# Designing a minibinder against Mll6695

The target is the Mll6695 protein from Mesorhizobium.

Target sequence: MREKQAVQTYATFCLNTFDIPLEHHPISNDPFAPLRQRFLARCADQLGQLKAIACEGDPLPRGAGDPLARIAHSLAGAAGTFGFPDIGARASALETLLIEQPNEGAVQAALDALIAEIEQTLK

Starting binder sequence: NETVSETVEIDGIIFKIKVEEEEHEGKIRYAIYLYALINGVWLEAGPSYFKFLSNAQEALEEFKKELLSL

All structures and outcomes described here are computed predictions, plausible but not verified by measurement.

## The sheet edge near target T81

The starting design is our first template, the best design so far against which a mutant is compared. What happens when it receives A31K, G46N and K51R together?

Result: The mutant ranks far lower and cannot be placed reliably on the target. In the template, binder A31 on strand 3 has no lasting target contact, loop residue G46 makes a backbone-to-backbone hydrogen bond with target T81, and loop residue K51 forms a salt bridge with target E100. Arginine keeps the positive charge, so the loss of a small, flexible glycine is a reasonable suspect, though the three changes cannot be separated.

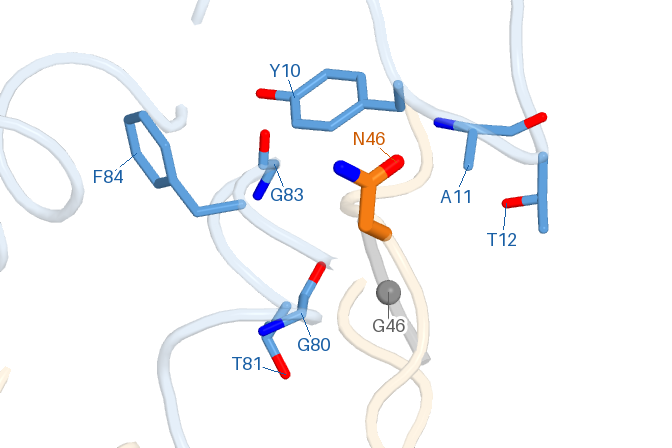
G46N overlaid on the template's pose near target G80, T81 and G83, with the old residue in gray, the new one in orange and target residues in blue. Dashes in these pictures mark polar contacts in a single prediction; some don't hold up in repeat predictions, and the text doesn't count them.

How does G46N fare alongside two strand 4 changes, L43I and E44K?

Result: Predicted binding is greatly reduced. Binder L43 rests against target F13, P31 and F32, whereas I43 only grazes F32. Binder K44 reaches target Y10, and N46 lies against T81 without the backbone hydrogen bond. G46N is common to both mutants so far, which strengthens the suspicion without proving it.

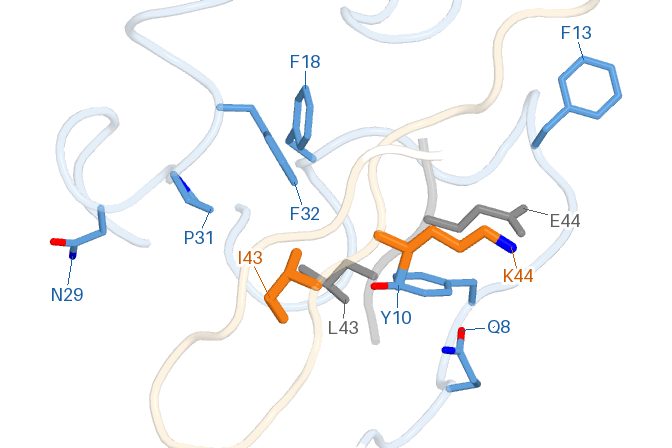
L43I and E44K near target Y10, F13, P31 and F32.

What if A45E alone puts a charge on strand 4?

Result: This change is computed to be strongly unfavorable. The small binder alanine fits against target F32 and T81. Glutamate keeps the F32 contact and forms a salt bridge with target R36, but the binder shifts. Its G46 loses the bond to target T81, while its F50 and F52 leave target H73 and I99. One new charge pair apparently cannot repay a disturbed fit.

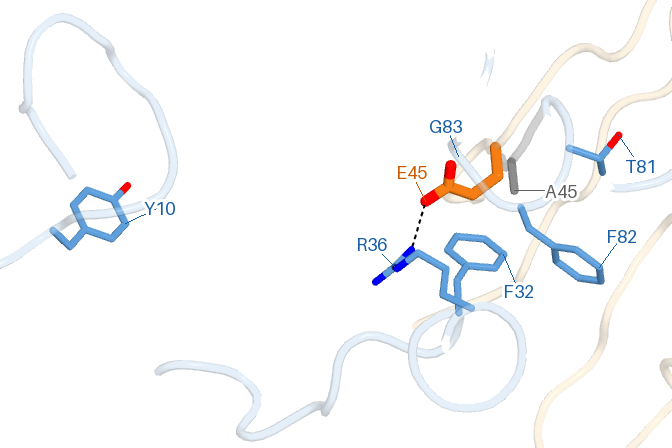
A45E with target F32, R36 and T81.

On strand 5, what follows from exchanging one hydroxyl-bearing side chain for another with S48Y?

Result: The mutant ranks far lower, with no dependable binding arrangement. Binder S48 hydrogen bonds to the backbone of target G77, G80 and T81, as well as to the T81 side chain. Glycines leave a helix backbone accessible to a short polar group. Tyrosine is probably too bulky here and holds its hydroxyl too far out.

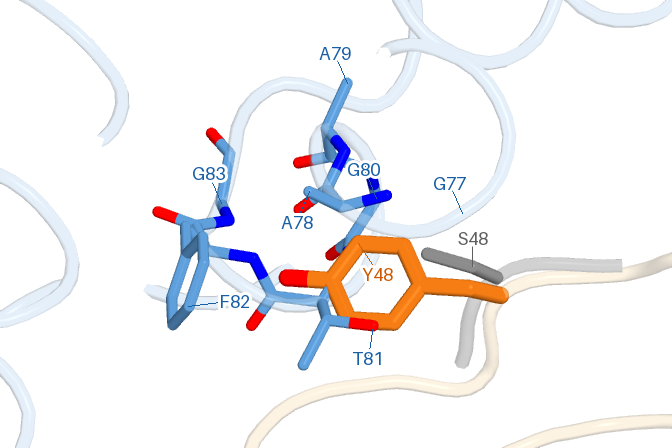
S48Y overlaid on the template's pose beside target G77, G80 and T81.

How is a tyrosine received in the neighboring loop, as G46Y?

Result: It is predicted to be strongly deleterious. The ring contacts target T81 and G83, but the backbone bond to T81 disappears and the binder moves. Binder S48 loses its hold on target G77, and binder L43 leaves F32. In this template, the extra bulk seems to prevent the close approach that glycine allows.

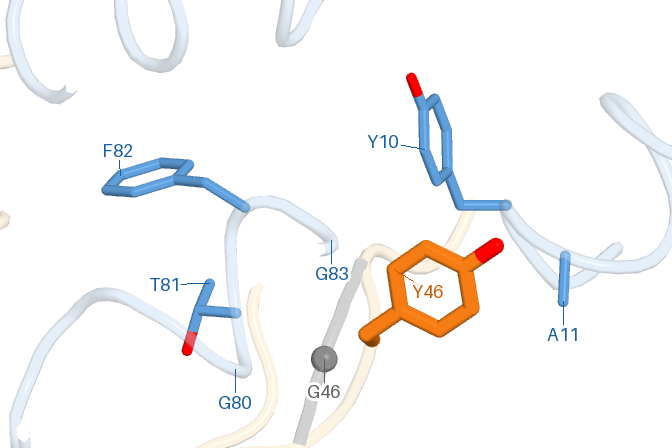
G46Y near target G80, T81 and G83.

## The two ends of the binder helix

Near the end of the helix, what does removing a hydroxyl with S69A do?

Result: Predicted binding is essentially unchanged, and the template keeps serine. Binder S69 hydrogen bonds to target R38 through both side chain and backbone, and alanine retains the backbone bond. The side-chain bond seems to add little, perhaps because water is an equally good partner.

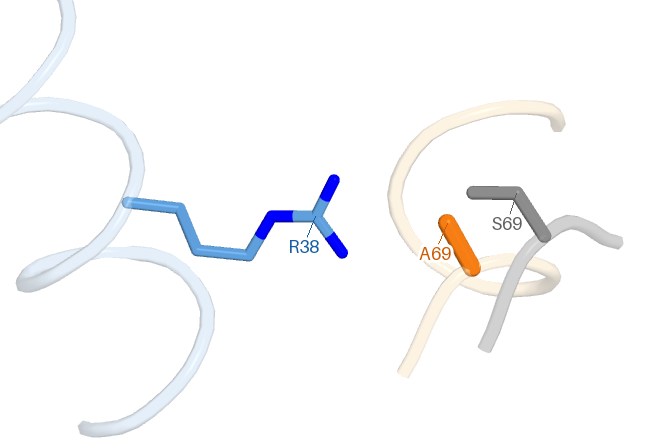
S69A beside target R38.

And what about N55S, in the loop leading into the helix?

Result: This mutant ranks higher, so N55S enters the template. Binder N55 only brushes target H73 and E95, whereas serine makes a hydrogen bond to E95. The shorter side chain probably places its donor where the carboxylate can accept it.

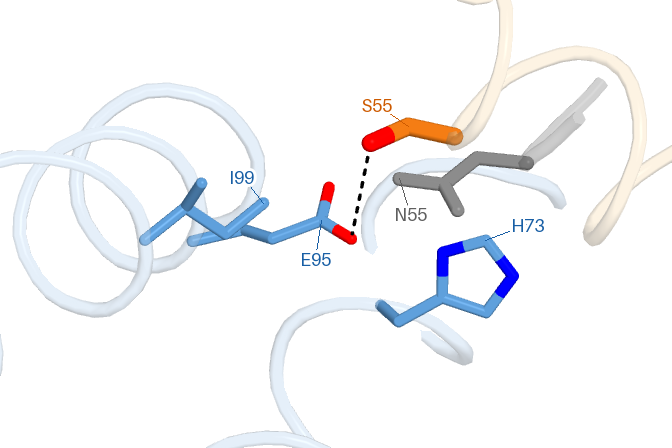
N55S with target H73, E95 and I99.

## The sheet over target P31 and F32, and its surroundings

What comes of enlarging three hydrophobic residues at once with L34F, L43F and A59V?

Result: The combination is computed to be highly unfavorable, and its position on the target is uncertain. In the template, binder L34 meets target F32, L43 covers P31 and F32, and A59 on the helix lightly touches H73 and G77. The added volume may crowd the interface or the binder's own core, but no single change can be blamed.

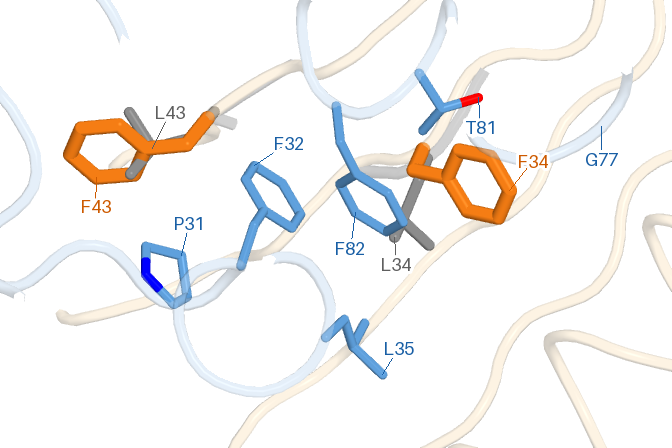
L43F and L34F overlaid on the template's pose near target P31, F32 and L35.

How does the binder respond when G46P stiffens the loop after strand 4?

Result: Predicted binding is sharply reduced. Proline, which has no backbone NH to donate, only skims target G80, T81 and G83, and the backbone bond to T81 is gone. Binder S48, Y49 and F50 also lose contacts with target G77, S92 and H73, respectively. The loop appears to help position the following strand in this template.

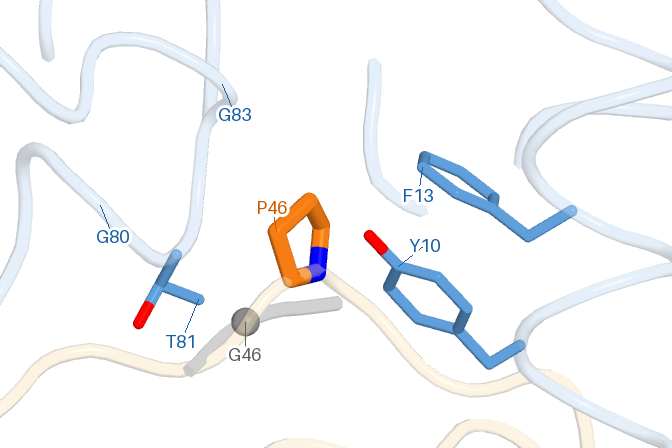
G46P near target G80, T81 and G83, with the template overlaid on the new pose.

What does L43F do by itself?

Result: The mutant ranks lower. Phenylalanine contacts target P31 and F32 just as leucine does, but binder F15 loses P31, while binder E66 gains a contact with target L35. The larger ring may disturb how neighboring side chains share this patch.

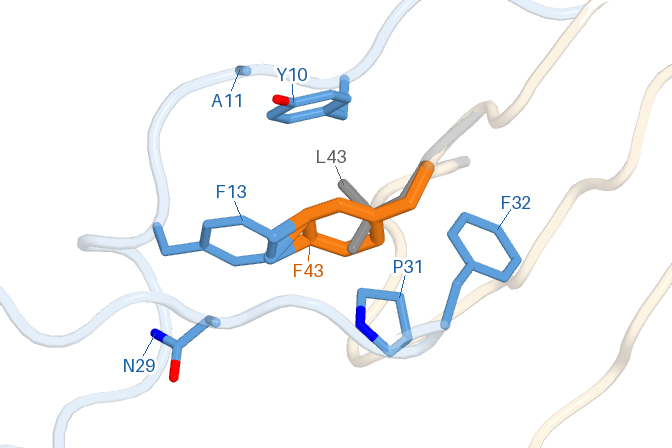
L43F near target P31 and F32, with the template overlaid on the new pose.

Suppose L43I and G46P are combined with the helix change E66I: where does that mutant rank?

Result: It ranks far below the template. Binder I66 trades a salt bridge with target R42 for packing against R38, F39, R42 and F82. The binder shifts, and its I43 moves from target P31 and F32 to Q8, Y10 and F13, while its S48 loses contacts with G77 and G80. G46P alone is already strongly deleterious in predictions on this template and could account for the drop.

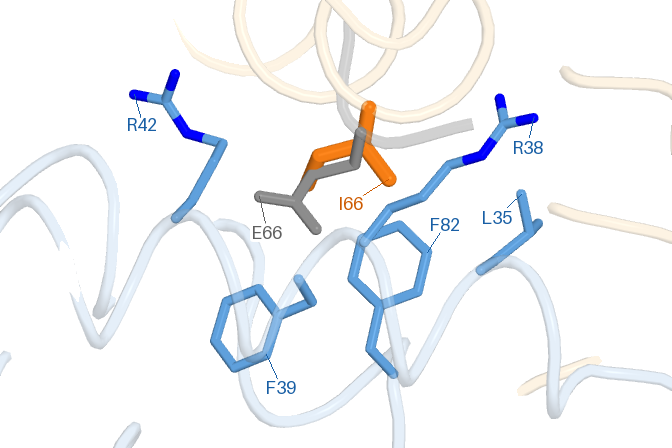
E66I near target R38, F39, R42 and F82, with the template overlaid on the new pose.

What is the effect of redistributing aromatic rings through F52T, S55Y and E66F?

Result: Together they are predicted to be very deleterious. Binder F66 lies against target R38, F39, R42 and F82, giving up the R42 salt bridge. Threonine loses the packing of binder F52 on target T96, I99 and E100, and Y55 loses the hydrogen bond to E95. The binder also shifts, taking its S48 away from target G77. These losses presumably outweigh the new packing.

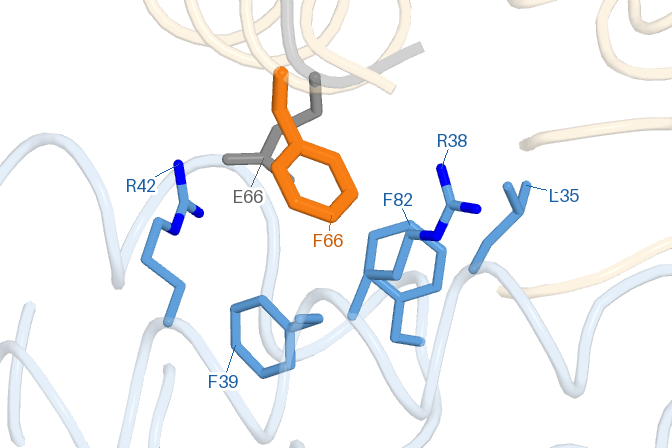
E66F near target R38, F39, R42 and F82, with the template overlaid on the new pose.

How do L43I and E44K fare when their companion is the loop change S54N?

Result: Predicted binding is greatly improved, and all three changes join N55S in the template. Their own contacts do not explain the gain: binder I43 still covers target P31 and F32, K44 only grazes F32, and N54 has no lasting target contact.

The binder as a whole settles differently. Its D11 and K27 form salt bridges with target R38 and E100, and its F15 exchanges target P31 for L35. Meanwhile, target T81 loses its packing with binder A45 and its backbone bond with G46. The benefit plausibly comes from this new seating, though no one change can take the credit. The contrast with the earlier mutant carrying L43I and E44K again casts suspicion on G46N.

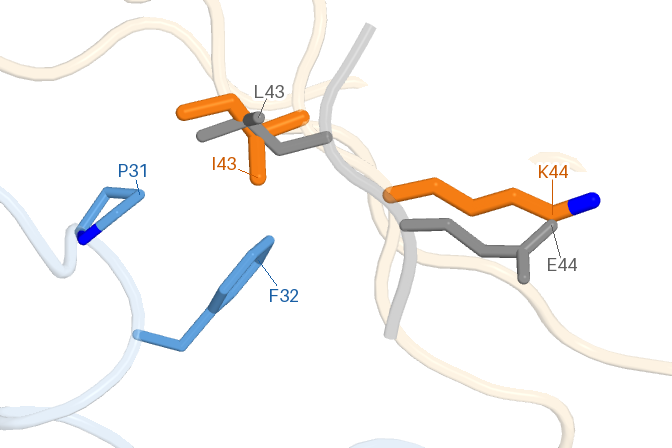
L43I and E44K beside target P31 and F32.

## The loop and helix facing target E100 and H73

With target E100 nearby, what does the binder change F52R bring?

Result: The change is computed to be unfavorable. Binder F52 spreads across target E95, T96, I99 and E100. Arginine makes a salt bridge with E100 but packs only against I99. Binder Y49 also loses its backbone bond with target A76, and L53 leaves H73. A broad ring seems to suit this surface better, since even polar residues offer carbon atoms to pack against.

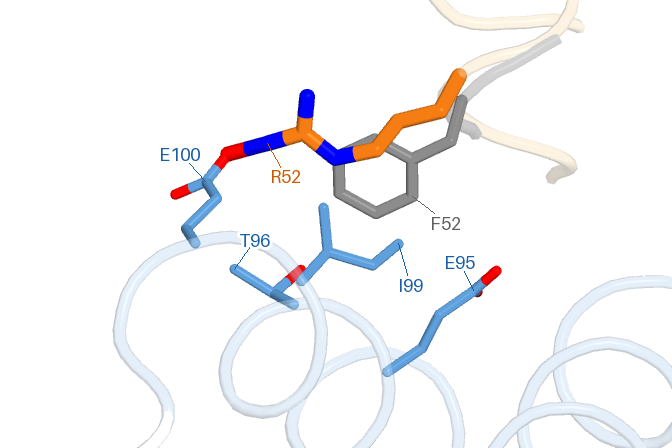
F52R with target E95, T96, I99 and E100.

What happens when Y49W on strand 5 accompanies E62L and E66Y on the helix?

Result: The set is predicted to be neutral and is not carried forward. Binder W49 lacks the backbone bond with target A76, and L62 lacks the hydrogen bond to H73. Y66 replaces polar bonds to target R42 and S74 with packing on F39, S74 and A78. Binder G46 regains its bond to T81 as I32 and S48 lose hydrogen bonds, so gains and losses may roughly cancel.

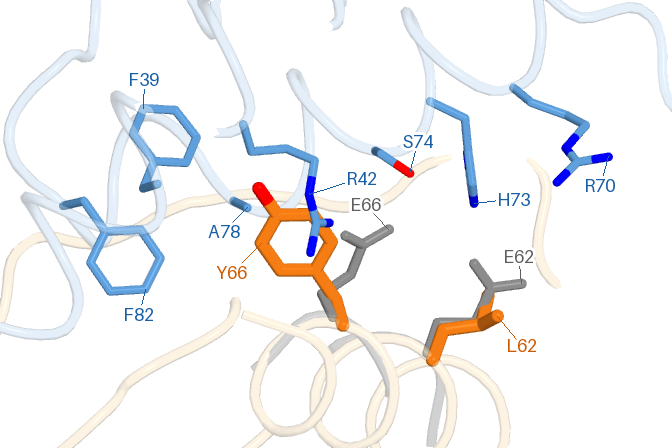
E66Y and E62L near target F39, R42, H73, S74 and A78.

## Around target G80 and T81

How does the present template respond to G46Y, together with I32Q on strand 3 and K65E on the helix?

Result: The mutant ranks about the same, and the template stays. Binder Y46 contacts target G83, Q32 bonds to the G77 backbone in place of T81, and E65 removes a positive charge close to target R70. The binder shifts, and its S48 loses some bonds. Tyrosine may cost less now that G46 has no bond with T81 to lose, or the other changes may compensate for it.

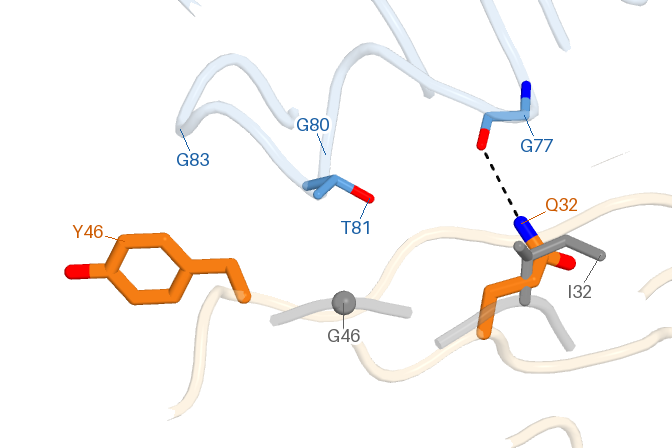
G46Y and I32Q near target G77, G80, T81 and G83.

And what does G46P alone do on this template?

Result: Predicted binding is about unchanged, so glycine remains. Both residues merely brush target G80 and T81. The binder adjusts, losing backbone bonds from its I32, S48 and Y49 while its A45 and L70 gain packing on target T81 and L35. The same change ranks far lower on the earlier template, which suggests that glycine matters most when its backbone bonds to T81.

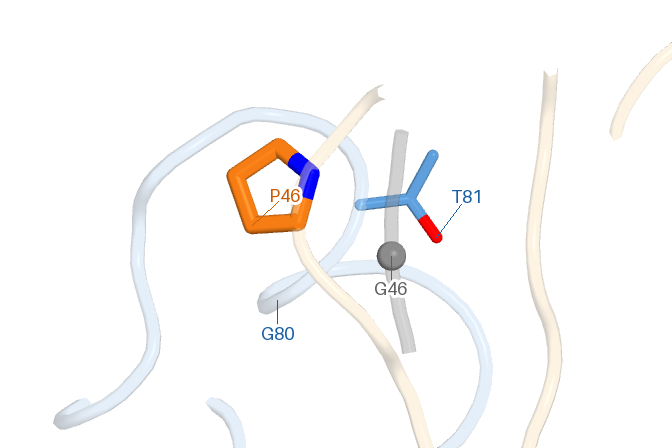
G46P beside target G80 and T81.

## What the target wants from a binder

The best design carries L43I, E44K, S54N and N55S. It ranks far higher than the starting design, and its interface is predicted with confidence.

Final binder sequence: NETVSETVEIDGIIFKIKVEEEEHEGKIRYAIYLYALINGVWIKAGPSYFKFLNSAQEALEEFKKELLSL

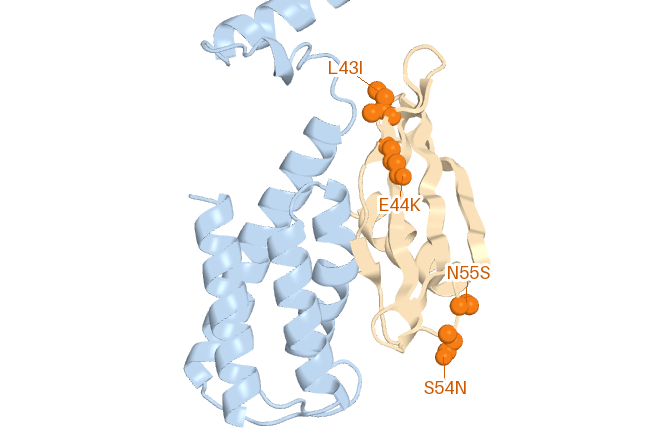
The whole final complex, with the target in pale blue, the binder in pale orange and side chains that differ from the start as orange spheres.

The predictions favor a binder sheet that approaches closely to the target stretch from A76 to T81. A small polar residue at binder position 48 supplies a cluster of hydrogen bonds there, supported by the backbones of I32 and Y49. Binder position 45 is best kept small and uncharged, and glycine is favored at 46 whenever that backbone bonds to T81.

Around this center, the modelled interface is largely hydrophobic. Binder F15, L34, A36, I38 and I43 cover the patch formed by target P31, F32 and L35, with an aliphatic side chain preferred over phenylalanine at 43. Binder F50 meets target H73 and G77, an aromatic ring at 52 spans the surface around I99, and F63, L67 and L70 gather around target F82.

At the edges, the predictions favor serine at binder position 55, which reaches target E95 when first introduced, although that bond is not among the final design's contacts. They also favor a seating that pairs binder D11 and K27 with target R38 and E100. They argue against bulk at position 48, against enlarging several hydrophobic residues at once, and against gaining a salt bridge at 45 or 52 at the expense of packing and backbone hydrogen bonds.